Q: The target is the CppA protein from Bacillota, possibly a single domain of it. Its sequence: MTLFDKVVFKTPVVRVNNRDLNIAFYESTLGFKLISEENAIAIFSSWENPENTFIIEESPEYRTRAVDGTKKLAKIVVKTSKKDIEQLLARDNDFEKIFQGQNGYAFEAVSPEGDHFILHCEDNLNELKEINKPEIKKEEHYKGISHFTFESITLNVLNKEESQSFYQDLFDGQFPIHLDFQEAEGDDLQIEPNETWDIEILENQVPSDFDLLALKKAIESKGYSAYLDAKETVLVLSDLSNIEIWFQK
The binder is a nanobody of 124 residues. Its starting sequence: QVQLVESGGSLVQPGGSLRLSCAASGRTSGIYYMGWFRQAPGKEREFVAAINWSSGSTNYADSAKGRFTLSRDNTKNTVYLQMNSLKPDDTAVYYCAAGQYRLDPRSAHYYMYWGQGTQVTVSS

This is the structural model for those sequences.
Amino acid sequence: MTLFDKVVFKTPVVRVNNRDLNIAFYESTLGFKLISEENAIAIFSSWENPENTFIIEESPEYRTRAVDGTKKLAKIVVKTSKKDIEQLLARDNDFEKIFQGQNGYAFEAVSPEGDHFILHCEDNLNELKEINKPEIKKEEHYKGISHFTFESITLNVLNKEESQSFYQDLFDGQFPIHLDFQEAEGDDLQIEPNETWDIEILENQVPSDFDLLALKKAIESKGYSAYLDAKETVLVLSDLSNIEIWFQK
Amino acid sequence: QVQLVESGGSLVQPGGSLRLSCAASGRTSGIYYMGWFRQAPGKEREFVAAINWSSGSTNYADSAKGRFTLSRDNTKNTVYLQMNSLKPDDTAVYYCAAGQYRLDPRSAHYYMYWGQGTQVTVSS
């Protein structure tokens, strides 16, 4: 009955200044597996689930810059296993905060670009209690995170109510990842993609028989624009912050 | 909303060199790729080269590798295709194109904006 029943959130895409520094962070601190480096793009997965995806794009040059003031991306919440959290904490890395939850530990880590990640293993994310780094026995054969799920993304926006309404009206409350909006001020909170080091894309995957033309017409009936390629394999629209929303077969 | 103007096409002898320019104007902040395609009479339009606008990374067709170099001007919204060791098979109309999205840069249908074309003729 709903258009979005089979739509899966795939990955955020984040622009970064220095690919090597960011790869080191994602591999060591978050335990991601680097699977591809091509055309200034690094694609990560997990070690046991090849469907897990995370993407960064480097722009170390002249046409891009750091965000001036508040970034669009406030926080990404990632769920994984208790064992993975423990083994990532056992590594010799810096963590912004470390927590005790009901099921196990959690931690907050900050990327070289100032992007905040919360990793946890709770069934329902509950109040976490900050703790000092626990002593954890390091397994010598541990390679990295076995699997992960993006649970939520918090975005800083100029108008919380308008941003909430945009996603509710267009996607009937069925956007495939939970988005939290925080009202903020910042000169770059509506900047177009390819200009600053911030989140640029929310990438969703759709089934091969998904009717992207119907989705385009629905978006246009609400007064927004969407790009659909000639072969009807990818649809792109921009949210009110100029973050691109992708639906890709 | 993006206008592309090619220049630099001319008649050149085999073994010669030529530099094509493509100037972008309008709302260029959303460009992801700038690409060059070519079309010889009676043939399909084919990919030549593309550059990622922000990172500077390049992609070349096999026929262009080692002979053509795609670059951009850091101070202008302009890309250049330097073509060396030109052959009669390089004779074509060369089109500049711009795409807004991270899609396959080799596929013409992912480019939303196109220039008028500039003729390159390699003949003795």
Where do they meet?

A: The nanobody's three CDR loops cover a patch of strands and loops on the target. Part of it is acidic, with E57, E58, E192, E195, E203, D229 and E244. Part is greasy or aromatic, with I41, I55, Y227, V234, V236 and W246. R63 and K231 add positive charge. Residues are numbered sequentially along each chain, not by an antibody scheme. The structures are models, and whether each change helps or hurts binding is likewise computed, with no measurement behind it.

Q: Step one is R102N, in CDR3. Does this mutation undermine what the starting design already does well against the target?

A: Yes, it undermines it, and the predicted loss is large. The binder's R102 packs on the target's I41 and I55 and forms a salt bridge with E203. With N102 the model finds no dependable placement. Asparagine is shorter and uncharged, so it probably cannot replace that salt bridge. The starting design remains the running best.

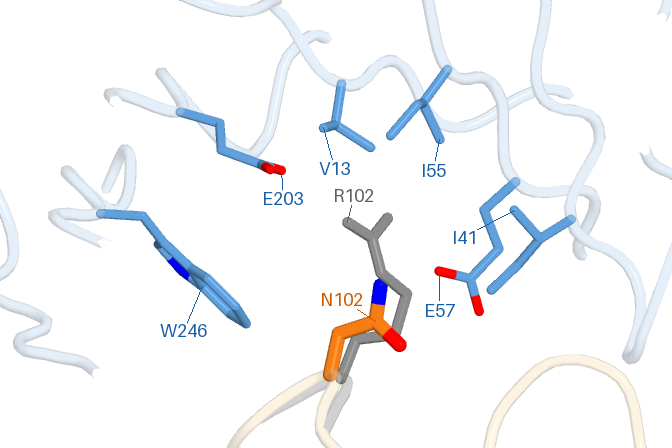
R102N laid onto the earlier design's pose, with the old side chain in gray, the new one in orange and target residues I41, I55, E57, E203 and W246 among those in blue. Each close-up shows one of several predicted models, with close polar atoms joined by dashes; the text goes by what most predictions agree on, which may be fewer bonds.

Q: Next come S29R in CDR1 with S54V and S55H in CDR2. Is this variant a gain or a loss for binding?

A: Seemingly a gain, by the prediction, and it becomes the running best. S29 gives up its hydrogen bond to the target's E192, and R29 has no steady contact yet. S54 trades a hydrogen bond to the backbone of N194 for V54's packing on that residue. H55 does more than S55 did: it hydrogen-bonds to E57 and the backbone of N39, and packs on N39, A40 and E57. A larger polar ring plausibly helps there, but the three mutations come together, so none earns the credit alone.

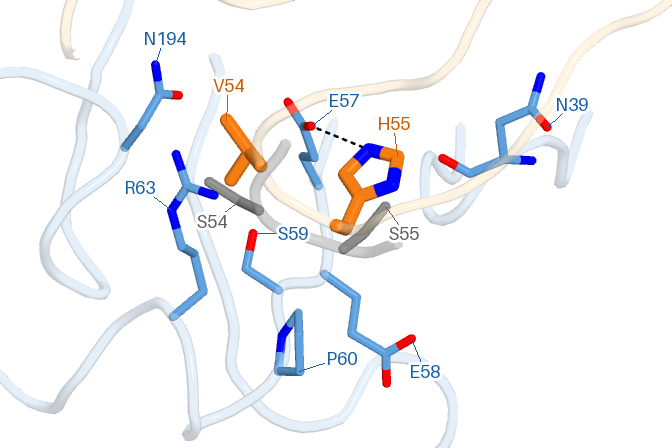
S55H and S54V, with target residues N39, E57, E58, S59, P60, R63 and N194.

Q: Now three CDR3 mutations, Y101W, Y110I and M112Y. I'm tempted to drop them. Would that mean missing a better binder?

A: No, drop them; predicted binding declines sharply. In the running best, Y101 packs on the target's Y227, V236, E244 and W246. Y110 packs on D229 and V234 and hydrogen-bonds to T233, while M112 packs on Y227. None of the replacements has a dependable modelled position. I110 has no side-chain polar group, which may cost the T233 bond, but the trio cannot be untangled. The running best stands.

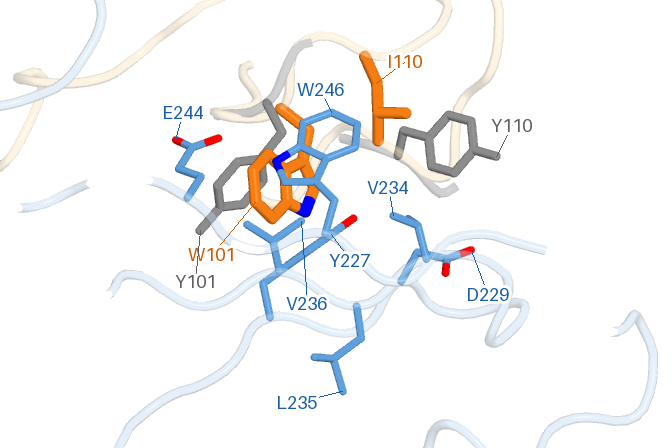
Y101W and Y110I laid onto the earlier design's pose, with target residues Y227, D229, V234, V236, E244 and W246 among those drawn.

Q: Take Y32S in CDR1 with Y110V and M112I in CDR3. Does the variant bind the target better or worse than the running best?

A: Worse than the reference, by a wide predicted margin, so the running best is unchanged. Y32 both hydrogen-bonds to and packs on the target's E57. Serine keeps a hydroxyl but loses the ring, which may leave too little to pack. Y110 and M112 change too, so the blame is shared, and the model is unsure where the new side chains sit.

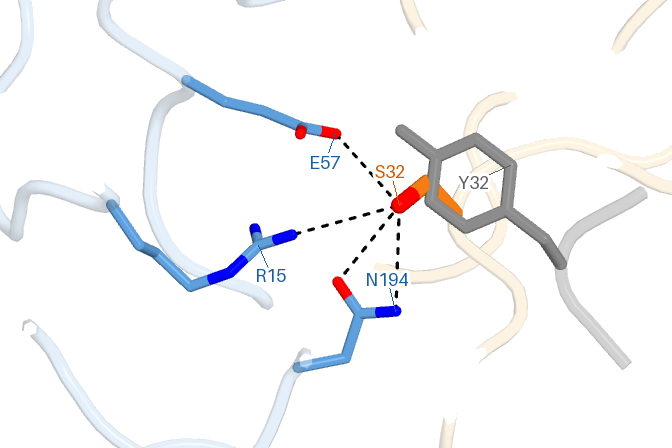
Y32S, with target residues R15, E57 and N194.

Q: Any binding benefit from T58W and N59Q in CDR2, combined with L103Q in CDR3?

A: None. It's a liability, and a large one by prediction. T58 has no steady contact with the target and N59 only grazes N39, but L103 packs on V234 and W246. Putting polar glutamine against those greasy residues is a likely problem, though the bulky W58 could also contribute. The variant's interface is not resolved with confidence, and the running best is kept.

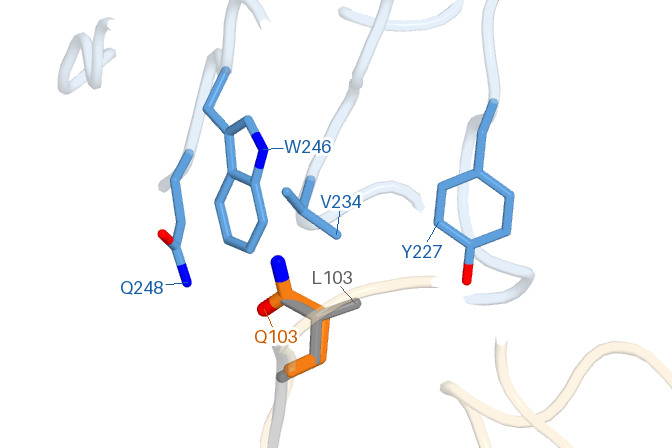
L103Q laid onto the earlier design's pose, with target residues Y227, V234, W246 and Q248.

Q: Is the variant with N52P and W53R in CDR2 and Y101N in CDR3 worse at binding the target than the running best?

A: Yes, it is predicted to be far worse, and it is set aside. N52 has no steady contact at this point, and W53 offers a backbone hydrogen bond to the target's R63. Y101 carries the broad packing on Y227, V236, E244 and W246. Asparagine lacks the aromatic ring for that, a plausible cause, but the other two mutations may matter as well. No trustworthy pose emerges.

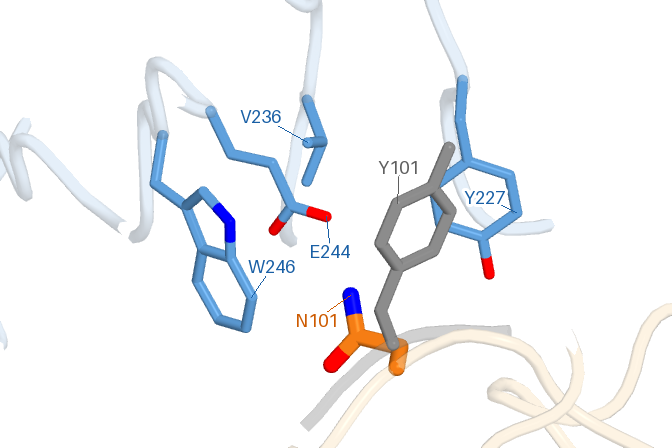
Y101N laid onto the earlier design's pose, with target residues Y227, V236, E244 and W246.

Q: H55N revisits CDR2 on its own. Does it undermine what the running best already does well?

A: No, it builds on it: binding is predicted to improve, and N55 is carried forward. Like H55, N55 hydrogen-bonds to the target's E57 and to the backbone of N39. It packs on A40 and S59, giving up packing on N39 and E57. Nearby, the binder's N59 gains a hydrogen bond to N39, while Y110 loses its packing on V234. Perhaps the smaller side chain keeps the polar contacts with less bulk.

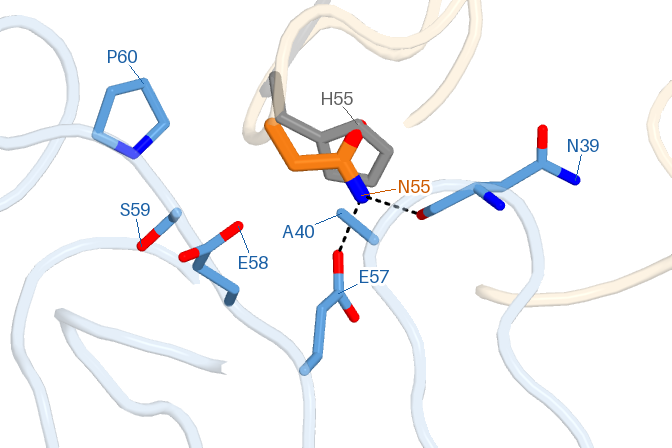
H55N, with target residues N39, A40, E57, E58, S59 and P60.

Q: Then V54S and N55D in CDR2 with Y110E in CDR3. Is that a gain or a loss for binding?

A: Seemingly a loss, and a heavy one in the prediction, so nothing is carried forward. V54 packs on the target's N194, N55 bonds to E57 and the backbone of N39, and Y110 packs on D229. The variant puts new acids, D55 and E110, where the target is already acidic, so repulsion is a reasonable suspicion. The model gives no firm pose to confirm it, and S54 may contribute.

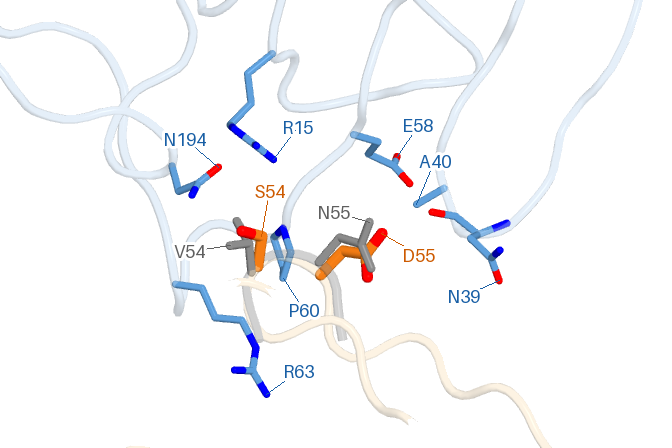
N55D and V54S laid onto the earlier design's pose, with target residues N39, A40, E58, P60, R63 and N194 among those drawn.

Q: I'm tempted to drop the set R27H in CDR1 with G99I and M112Q in CDR3. Would that mean missing a better binder?

A: Yes, keep it; it is predicted to bind better, and it becomes the running best. R27 has no steady contact beforehand, whereas H27 hydrogen-bonds to the target's E192. Q112 still packs on Y227, as M112 did, and residue 99 touches nothing steadily either way. L103 adds packing on Y227, and H109 gains a backbone-to-backbone hydrogen bond with A230. N55 picks up packing on P60 but loses its bond to E57. The new polar partner for E192 may help, though the mutations are not separated.

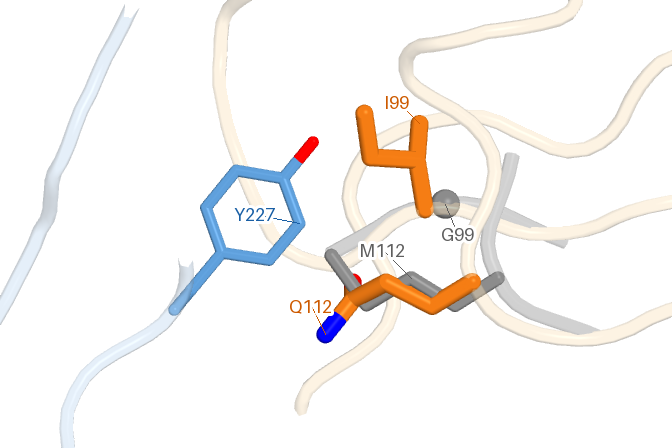
M112Q and G99I, with target residue Y227.

Q: Does S57I, a single CDR2 mutation, bind the target better or worse than the running best?

A: Better than the reference, by prediction, so I57 joins the running best. S57 has no steady contact in that design, while I57 packs on the target's N39. The larger side chain probably offers more surface to pack, and here no other mutation shares the credit.

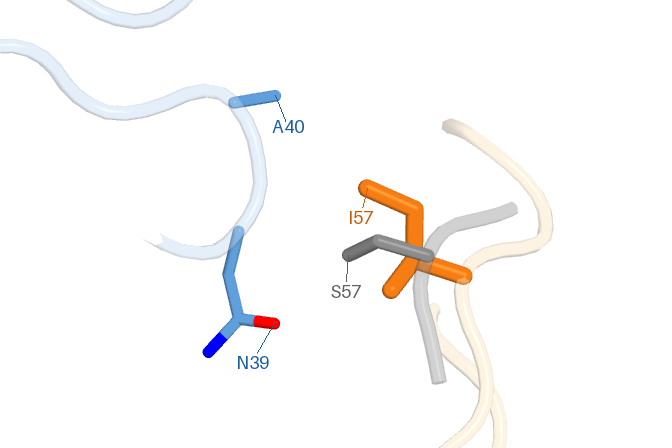
S57I, with target residues N39 and A40.

Q: Any binding benefit from G30E in CDR1, V54I in CDR2 and Y110R in CDR3?

A: None. It's a liability, with a large predicted loss, and the running best stays. Some contacts look favorable: I54 packs on the target's R63 and N194, and R110 forms a salt bridge with D229 and a hydrogen bond to T233. But E30 sits near E192, like charge against like, and H27 loses its hydrogen bond to E192. That repulsion may outweigh the gains, though the contacts cannot settle it.

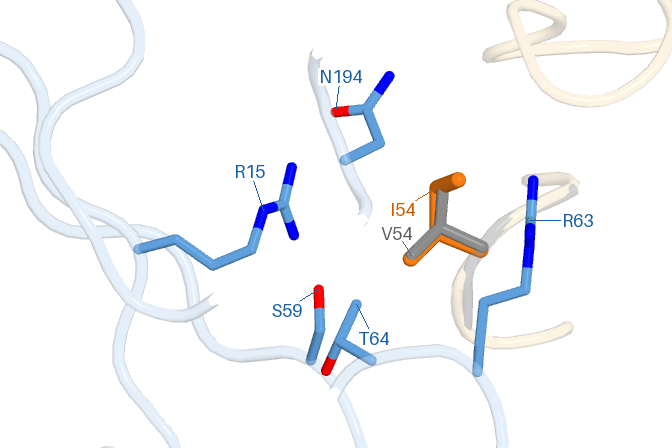
V54I, with target residues R15, S59, R63, T64 and N194.

Q: Is S107P, in CDR3, worse at binding the target than the running best?

A: No, it is predicted to be equivalent, and the running best is left as it was. Neither S107 nor P107 makes steady contact with the target, which fits the lack of effect.

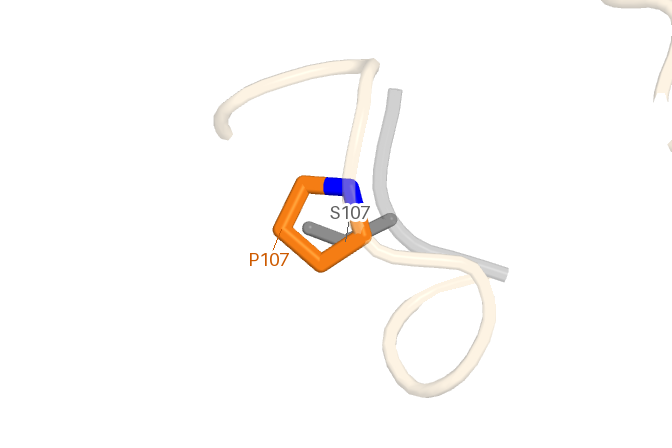
S107P, with no target residue close enough to be drawn.

Q: R29W changes CDR1 alone. Does it undermine what the running best does well?

A: Yes, it undermines it, with a large predicted drop, so R29 stays. By now R29 forms a salt bridge with the target's E195. W29 packs on E192 instead, and H27 loses its hydrogen bond to E192. Tryptophan carries no charge to pair with E195, which likely accounts for part of the loss.

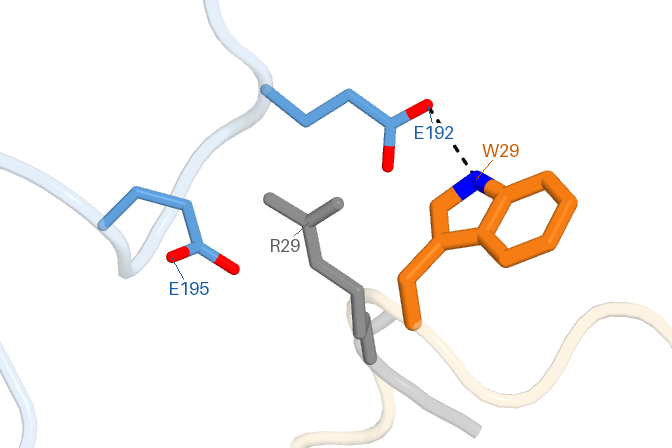
R29W, with target residues E192 and E195.

Q: Consider Y32V in CDR1 with Y101S and R102Y in CDR3. A gain or a loss for binding?

A: Seemingly a loss, and a large one in the model, leaving the running best in place. Y32 bonds to and packs on the target's E57, and Y101 packs on Y227, V236, E244 and W246. R102 packs on I41 and W246 and makes salt bridges with E57 and E203. Y102 has no positive charge for those acids, a likely weakness, but all three positions change and the new pose is unreliable.

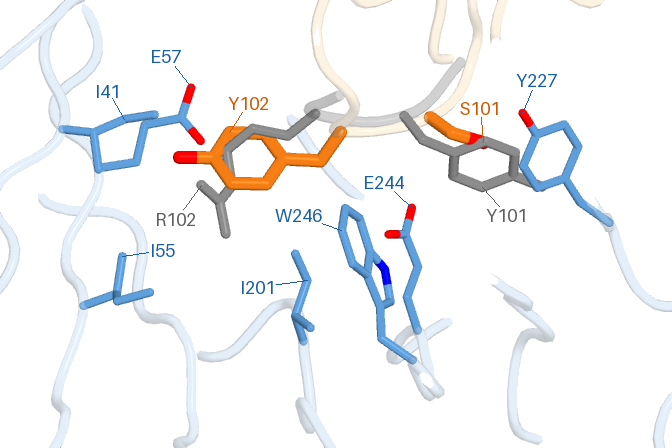
R102Y and Y101S laid onto the earlier design's pose, with target residues I41, I55, E57, Y227, E244 and W246 among those drawn.

Q: I31R and Y32F in CDR1 go with N55L in CDR2. Would dropping them mean missing a better binder?

A: No, drop them; predicted binding falls steeply, and the running best holds. I31 merely brushes the target's N194, Y32 bonds to and packs on E57, and N55 packs on P60. F32 keeps the ring but has no hydroxyl for a hydrogen bond, a possible cause. The model cannot place the new side chains confidently, and the three effects stay mixed.

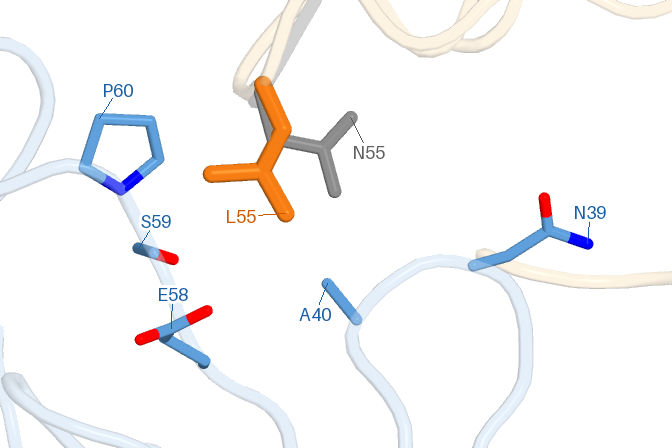
N55L laid onto the earlier design's pose, with target residues N39, A40, E58, S59 and P60.

Q: Does M34V, in CDR1, bind better or worse than the running best?

A: Neither; about the same, by prediction, so it is not adopted. Residue 34 makes no steady contact with the target before or after, and both side chains are hydrophobic.

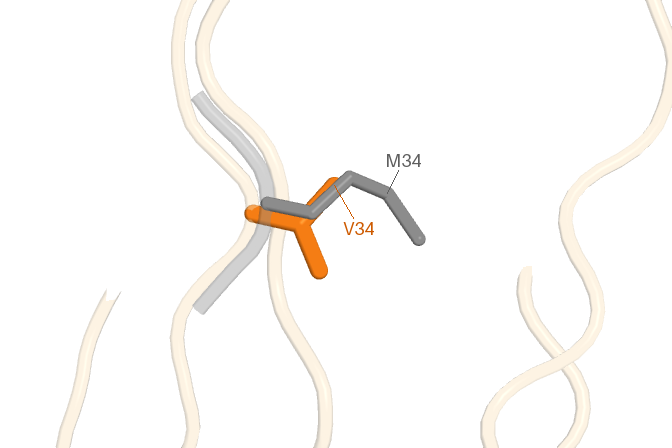
M34V, with no target residue close enough to be drawn.

Q: Which design stands at the end?

A: The one carrying R27H, S29R, S54V, S55N, S57I, G99I and M112Q, predicted to bind far better than the start. Its sequence: QVQLVESGGSLVQPGGSLRLSCAASGHTRGIYYMGWFRQAPGKEREFVAAINWVNGITNYADSAKGRFTLSRDNTKNTVYLQMNSLKPDDTAVYYCAAIQYRLDPRSAHYYQYWGQGTQVTVSS

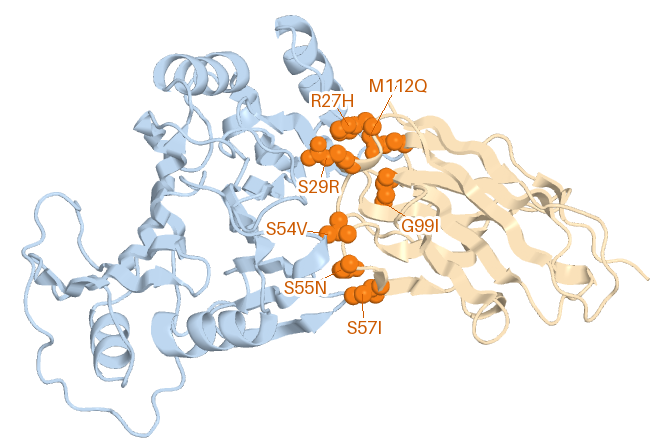
The whole final complex, with the target in pale blue, the binder in pale orange and the side chains that differ from the start as orange spheres.

Q: So what does this target want from a binder?

A: The predictions favor positive charge facing its acids. R102 serves E57 and E203, and R29 serves E195; losing either one alone is costly. H27 suits E192, though it arrives with other mutations.

They also favor keeping Y101 and L103 against the patch around Y227, V234, V236 and W246, and Y32 on E57. Every replacement tried at these three fails, but always in company. The same holds for Y110 beside D229 and V234. Position 112 accepts glutamine against Y227.

In CDR2, N55 beats histidine and I57 beats serine, each in a single change. V54 packs on N194, but its own share is never isolated.

What to avoid is adding acids near the target's acids, as with E30, D55 and E110, though each of those comes in a mixed set. Positions 34 and 107, away from the contacts, tolerate the one change tried at each and offer little to gain.